# Side-chain substitutions in a minibinder against bacterial ribonuclease P protein

The target is the protein component of bacterial ribonuclease P: MRIGDARLVKKSEFDQVFAENQRARTDSLIVMARPNRVGHARLGMVVPKRLLVRAVDRNRVKRCIRESFRLNLGELPACDFVVRLTDKPKPGEEARDLGRTLKRAGQRAMEKWPDVESLAQTTLNPDLPN

The starting design is a 67-residue minibinder: DEEEELKKAVDEIKAAIDKYNMSYEDGKEFISKVFDQFDPEDDDYLDLQFQAYQYAYELDQKLKEAQ

Modelled complex:
């Protein structure tokens, strides 16, 4: 599929990032990063009801994450980023430190896999049971 | 009801990983196949999927530490 926007939408895109990534954290968020073939950074978000029961609170967190991503987009490598809420944030601190954390996770991913072919080679194993 | 099936699937994944002492490579493939059976678009599904991968990774690390 052609990914022309900066957003992850497909199940398989999330699955790939969950399965193989480099990580960085804030007090309330974990950032996972995996190089992609699209050529620019993309964002996926996971904000479970278990941590924030009200939809308005979840939407506020998602808006804060998207804004931080947008502001830092020009400095991010061509990775798929998934940002997952890990703890309830303090009001006004929903995306605290997220900009530098995105950059750090992306740096780690590009250091681990200098190109996407390195990652594909690592994740393909014809001997795995089916 | 679908949420209960997903939670049950995650519990079964964890149990299988423990029973067979799966490496992370084997665990990744197993988790991917199980979650292919669900049609998810909500964050709670994605969180459960993440948890399954995290479980497999942590067990693999413990097994390597135990030699």
């Amino acid at each position: 599929m052609r990914i022309g926007d900066a957003r992850l939408v497909k199940k398989s895109e999330f699955d790939q990032v969950f399965a193989e990534n480099q990580r960085a954290r804030t007090d309330s968020l974990i950032v996972m990063a995996r190089p992609n073939r699209v050529g620019h950074a993309r964002l996926g978000m996971v904000v479970p009801k278990r941590l924030l029961v009200r939809a308005v609170d979840r939407n506020r967190v998602k808006r804060c994450i998207r804004e931080s991503f947008r502001l830092n987009l020009g400095e991010l490598p061509a990775c798929d980023f998934v940002v997952r809420l890990t703890d309830k944030p303090k009001p006004g601190e929903e995306a605290r430190d997220l900009g530098r954390t995105l950059k750090r996770a992306g740096q780690r991913a590009m250091e681990k896999w200098p190109d996407v072919e390195s990652l594909a080679q690592t994740t393909l194993n014809p001997d795995l049971p089916n | 009801d679908e949420e209960e099936e997903l939670k049950k699937a995650v519990d079964e994944i964890k149990a299988a990983i423990d029973k067979y002492n799966m490496s992370y490579e084997d665990g990744k493939e197993f988790i991917s196949k199980v979650f292919d059976q669900f049609d998810p678009e909500d964050d709670d599904y994605l969180d459960l999927q993440f948890q399954a991968y995290q479980y497999a990774y942590e067990l693999d690390q413990k097994l390597k530490e135990a030699q």

The site combines a nonpolar patch (target F14, F18, M32 and V46) with basic side chains (target K11, R23, K49, R50, K62 and R84) and the acidic target residues D15 and E20. The binder's third helix lays L46, F50 and Y53 against the patch, while its D43, D44 and D47 pair with positive charges. Its second helix meets target K11, D15, A19 and E20.

All structures and outcomes here are predictions, with no affinity measurement behind them. Each round is compared with the baseline, the best design so far. Residues belong to the binder unless marked as the target's.

## 1. F35L + D47E

The pair F35L + D47E ranks worse than the starting design. In helix 2, L35 loses the backbone hydrogen bond that F35 makes to target K11. In helix 3, E47 keeps aspartate's salt bridges to target R50 and R84, but the binder shifts, gaining some contacts while K28 leaves target A19 and E20. The longer acid may displace the helix, although either substitution could be responsible.

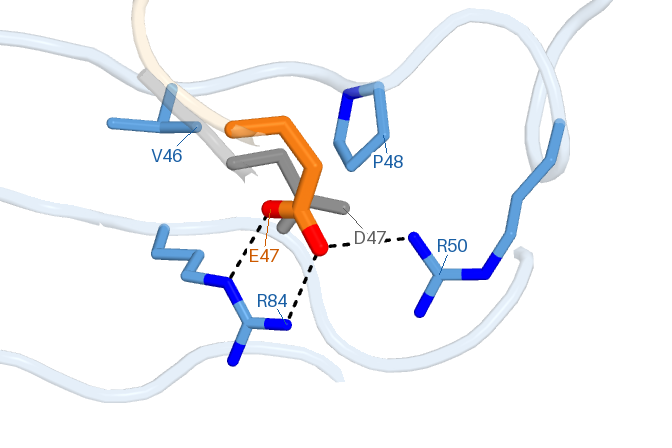
D47E is shown with the old side chain in gray, the new one in orange, and target V46, P48, R50 and R84 in blue. Throughout, dashed lines are the polar contacts of just the one model drawn; the text counts only contacts that most of the models share.

## 2. D44Q + F50R

With D44Q + F50R, the design is predicted to bind far worse. No reliable bound arrangement emerges, so only the old contacts offer clues. Glutamine removes the charge that pairs D44 with target K49. Arginine replaces a ring resting against target F18, R23, M32 and R84, probably bringing positive charge into a partly nonpolar, already basic spot.

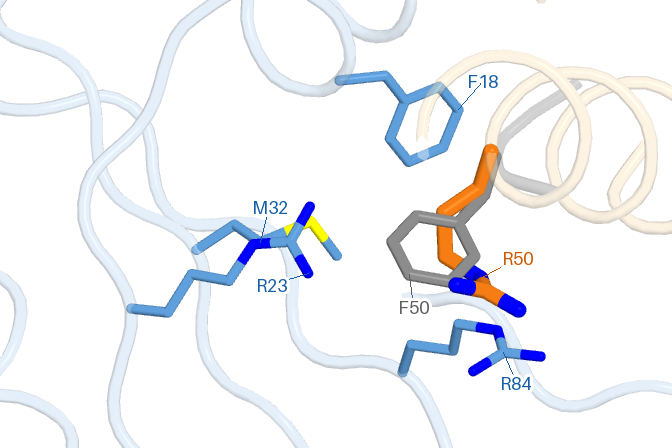
F50R is overlaid on the baseline pose beside target F18, R23, M32 and R84.

## 3. E29F + F50R

E29F + F50R also ranks far worse, and the binder's placement is again uncertain. E29, in helix 2, has no persistent contact with the target to lose, which makes the recurring arginine at position 50 the likelier cause.

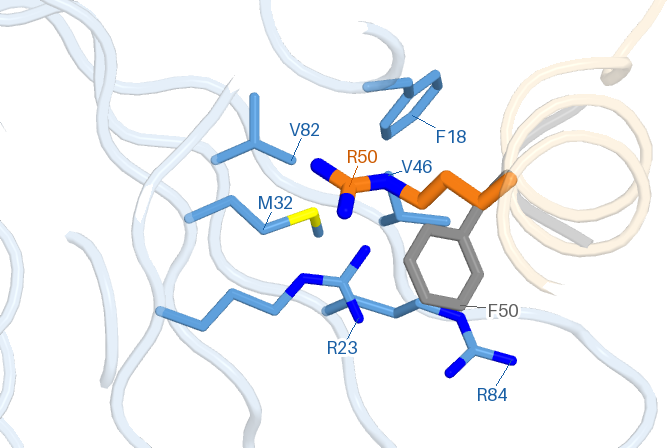
F50R is laid onto the baseline pose among target F18, R23, M32, V46, V82 and R84.

## 4. K28G + L46I

Combining K28G + L46I is expected to hurt greatly. The complex cannot be modelled with confidence. In the baseline, K28 lies against target A19 and pairs with target E20, while L46 sits on target F14, F18 and V46. Glycine removes the salt bridge and may loosen helix 2, and isoleucine, branching nearer the backbone, may fit the patch poorly.

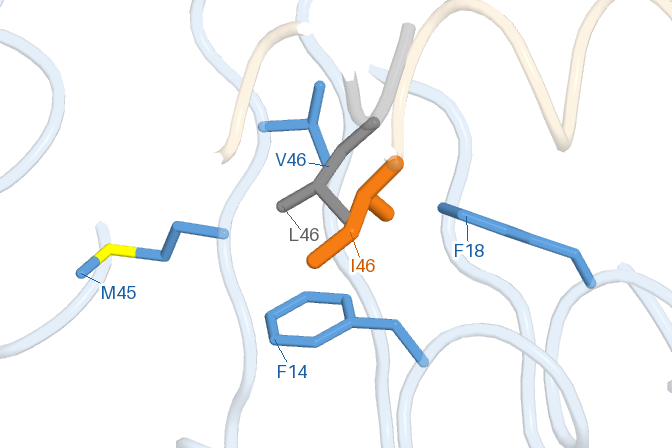
L46I is superimposed on the baseline pose near target F14, F18, M45 and V46.

## 5. K28M + L46Q

The K28M + L46Q variant ranks far worse and yields no dependable pose. Methionine suits a helix but cannot form a salt bridge with target E20, and glutamine brings a polar amide to the nonpolar patch. Because the same positions change together again, their effects remain entangled.

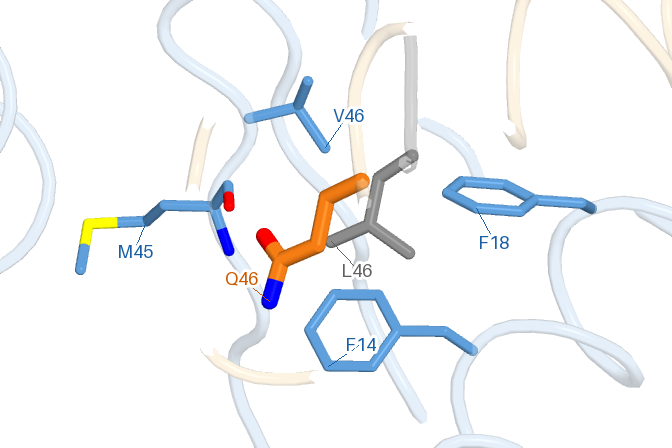
L46Q appears with target F14, F18, M45 and V46.

## 6. E29K + Q49R

E29K + Q49R is predicted to be harmful. Position 29 stays out of the interface. In helix 3, R49 retains contact with target F18 and turns glutamine's hydrogen bond with target D15 into a salt bridge, but it also approaches the like charge of target K11. Meanwhile, S32 and Y53 lose their hydrogen bonds to target D15, and F35 its bond to target K11. The new ion pair apparently fails to repay that disturbance.

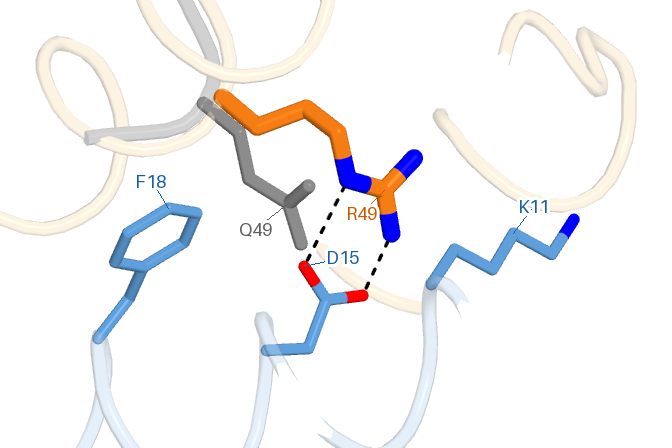
Q49R is drawn beside target K11, D15 and F18.

## 7. F50S + Q51K

Predicted binding is far worse after F50S + Q51K. The binder has no credible placement. Serine is probably too small and polar to replace the ring on target F18 and M32, while lysine adds positive charge where Q51 only grazes target R50 and R84.

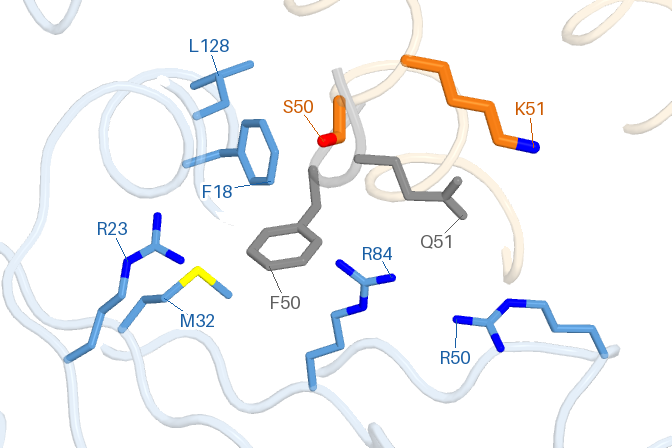
F50S + Q51K is shown with target F18, R23, M32, R50 and R84.

## 8. L46F + Y57K

L46F + Y57K ranks better and replaces the starting design as the baseline. F46 keeps leucine's contacts with target F14, F18 and V46 and also reaches target K11, as does the neighbouring Y45. Further along helix 3, K57 replaces an unengaged tyrosine and lies near the like charge of target R23. D44 loses its salt bridge to target K49. Fuller coverage of the patch by an aromatic ring plausibly explains the gain, though neither substitution is tested alone.

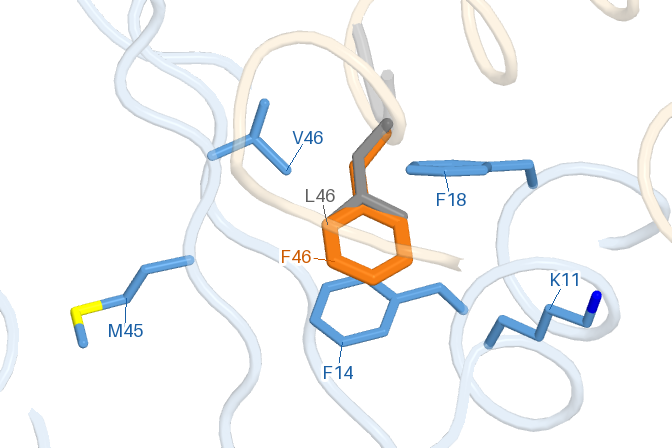
L46F appears among target K11, F14, F18, M45 and V46.

## 9. F35W + F50M

Against the new baseline, F35W + F50M is expected to hurt severely. The bound geometry is unresolved. Methionine is nonpolar, but its flexible chain may be a poor substitute for a flat ring against target F18, M32 and R84. Tryptophan could also interfere by adding bulk where F35 only brushes target K11.

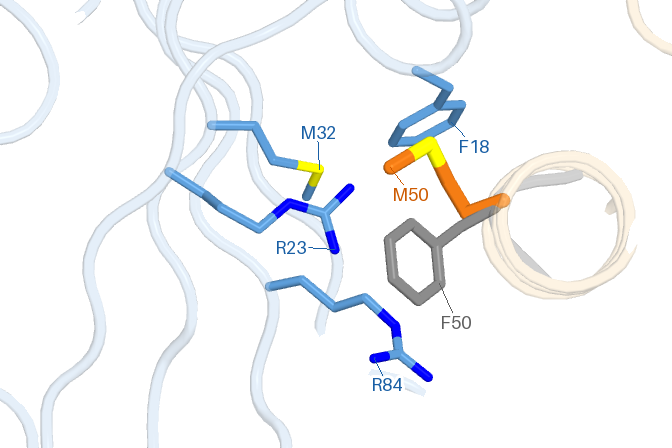
F50M is overlaid on the baseline pose with target F18, R23, M32 and R84.

## 10. K28L + F46G

The design carrying K28L + F46G ranks far worse, with no trustworthy pose. Glycine deletes the side chain covering target K11, F14, F18 and V46 and may destabilize helix 3. Leucine gives up the charge that pairs with target E20, so both changes may contribute.

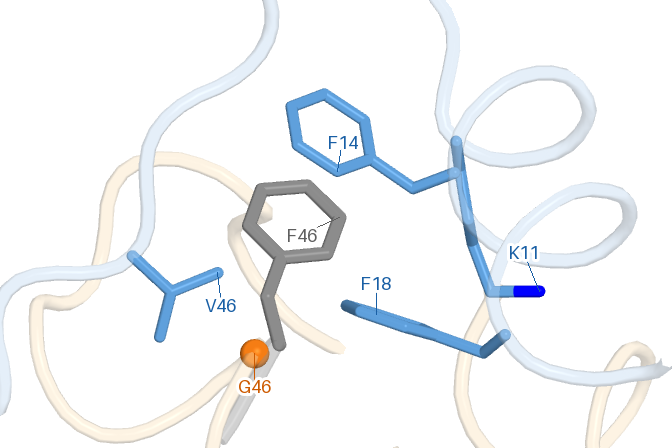
F46G is drawn with target K11, F14, F18 and V46.

## 11. S23K + Q54R

S23K + Q54R is predicted to bind better, and both substitutions enter the baseline. Position 23, in a loop, makes no lasting target contact before or after. In helix 3, R54 loses glutamine's hydrogen bond to target R23 and sits near target R84, another positive charge. These contacts do not explain the improvement.

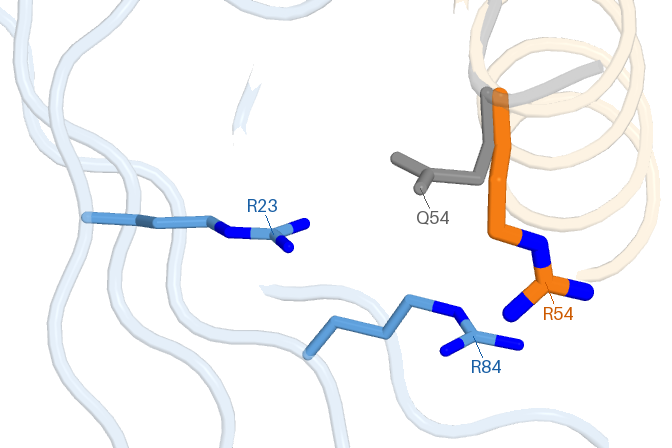
Q54R is shown beside target R23 and R84.

## 12. E29K + F50A

E29K + F50A is predicted to be very harmful. Position 29 remains unengaged, while alanine loses the ring's contacts with target F18, I30, M32 and R84. The binder moves and finds other partners, but Y24, K28 and S32 lose their bonds to target A19, E20 and D15, respectively. This suggests that F50 helps hold the wider interface in register.

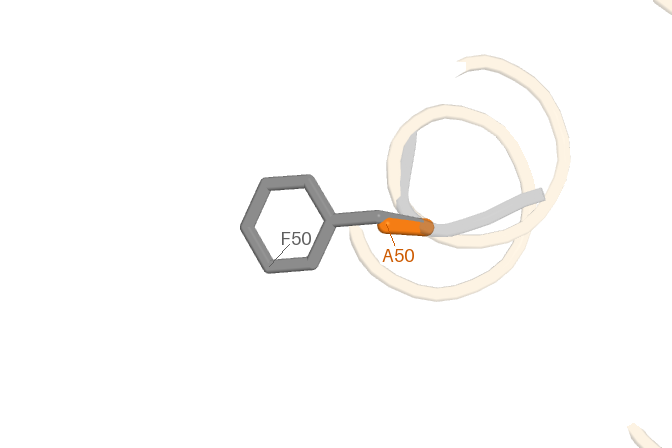
F50A is shown with the old binder laid onto the new pose and no target residue near enough to draw.

## 13. F38V + R54H

With F38V + R54H, the design ranks far worse. Loop residue 38 keeps its backbone hydrogen bond to target K11, and H54 leaves the vicinity of target R84 without finding a partner. The pose changes, and K57 loses a hydrogen bond that it makes in the baseline to the backbone of target F18. These modest differences leave the size of the decline unexplained.

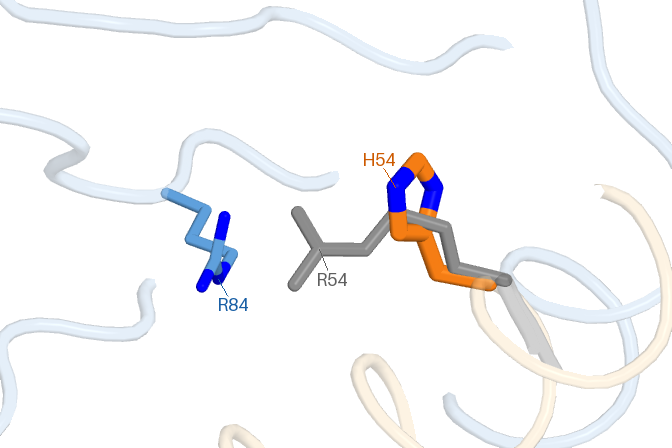
R54H appears with target R84.

## 14. Y24E + E65P

Far worse binding is predicted for Y24E + E65P. No convincing complex is obtained. In helix 2, Y24 hydrogen-bonds to the backbone of target A19, a role that the shorter, charged glutamate may be unable to fill. E65 has no regular target contact, but proline could disrupt the end of helix 3.

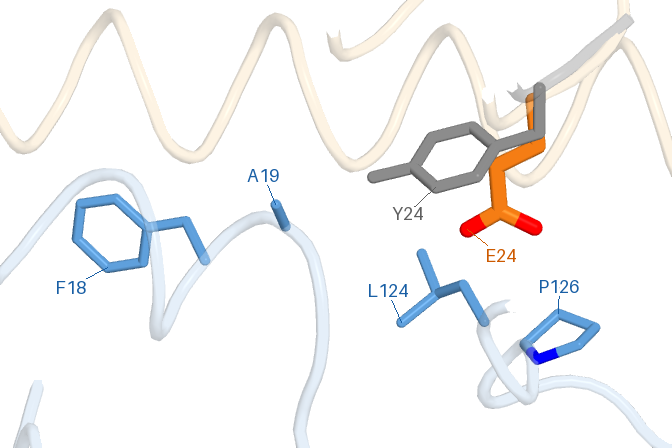
Y24E is laid onto the baseline pose near target F18, A19, L124 and P126.

## 15. F50A + E65A

F50A + E65A ranks far worse. A50 again loses contact with the target, the binder repositions, and the same bonds from Y24, K28 and S32 disappear as in round 12. Position 65 stays outside the interface, so the repeated pattern points to the missing ring.

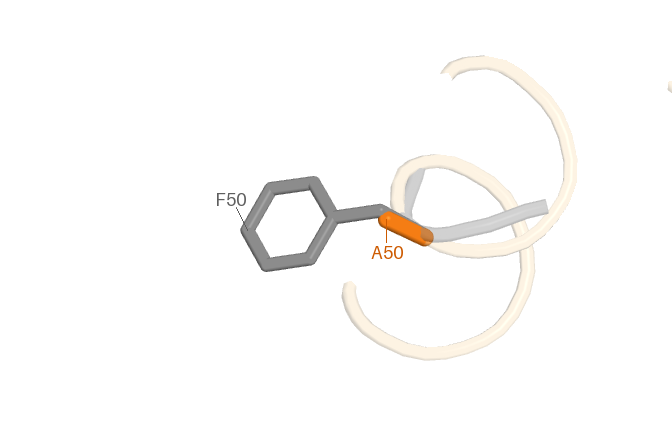
F50A is viewed with the old binder superimposed on the new pose, where no target residue lies close enough to be drawn.

## 16. Q49L + R54E

Q49L + R54E is expected to help, and the pair is carried forward. L49 gives up glutamine's contacts with target D15 but stays against target F18, a suitable neighbour for a nonpolar side chain. E54 exchanges a like-charge approach to target R84 for a salt bridge with target R23. S32 gains hydrogen bonds to target K11 as the D36 and F38 backbones lose theirs, and K28 loses its salt bridge to target E20. Charge matching, nonpolar packing or both may account for the gain.

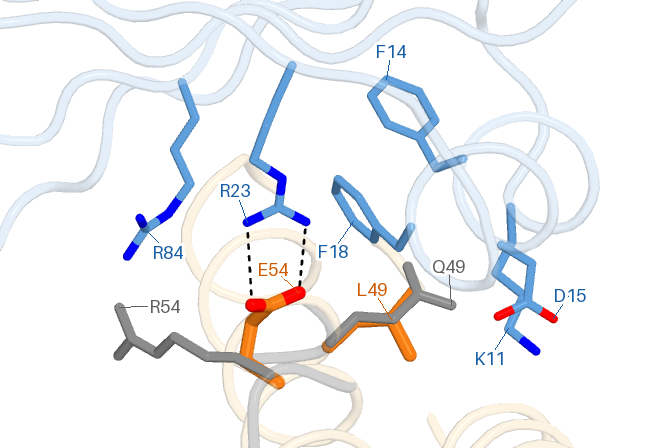
Q49L + R54E is shown among target K11, F14, D15, F18, R23 and R84.

## The final design and what the target favors

The best design comes from round 16. It carries S23K + L46F + Q49L + Q54E + Y57K and ranks far better than the start, with a confidently predicted interface.

Its sequence is: DEEEELKKAVDEIKAAIDKYNMKYEDGKEFISKVFDQFDPEDDDYFDLLFQAYEYAKELDQKLKEAQ

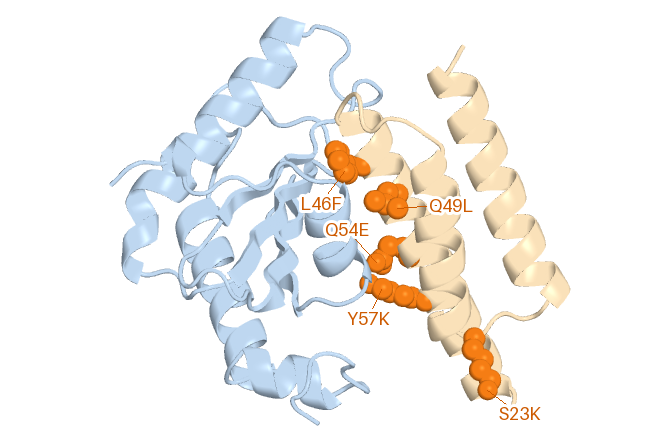
The final complex shows the target in pale blue and the binder in pale orange, with side chains that differ from the start as orange spheres.

The predictions favor a nonpolar, largely aromatic face on helix 3. F46, L49, F50 and Y53 gather around target F18, with F46 extending to target F14 and V46, and F50 to target M32. The case is strongest for phenylalanine at position 50, since every variant with arginine, serine, methionine or alanine there ranks far worse. At position 46, phenylalanine accompanies a gain, whereas isoleucine, glutamine and glycine accompany large losses, always alongside a change at K28.

Around this face, the predictions favor acids opposite the target's bases. D36 pairs with target K11, D42 and D44 with target K49, D43 with target K62, D47 with target R50 and R84, and E54 with target R23. Charge matching is only a guide, however, because R54 and K57 also arrive in improved designs. Hydrogen bonds complete the interface: Y24 and K57 reach the target backbone at A19 and F18, and S32 and Y53 reach target D15.

Although paired substitutions leave individual effects uncertain, the predictions argue against shrinking or adding polarity to positions 46 and 50, placing arginine at position 49 beside target K11, and introducing glycine or proline into the helices that carry the interface.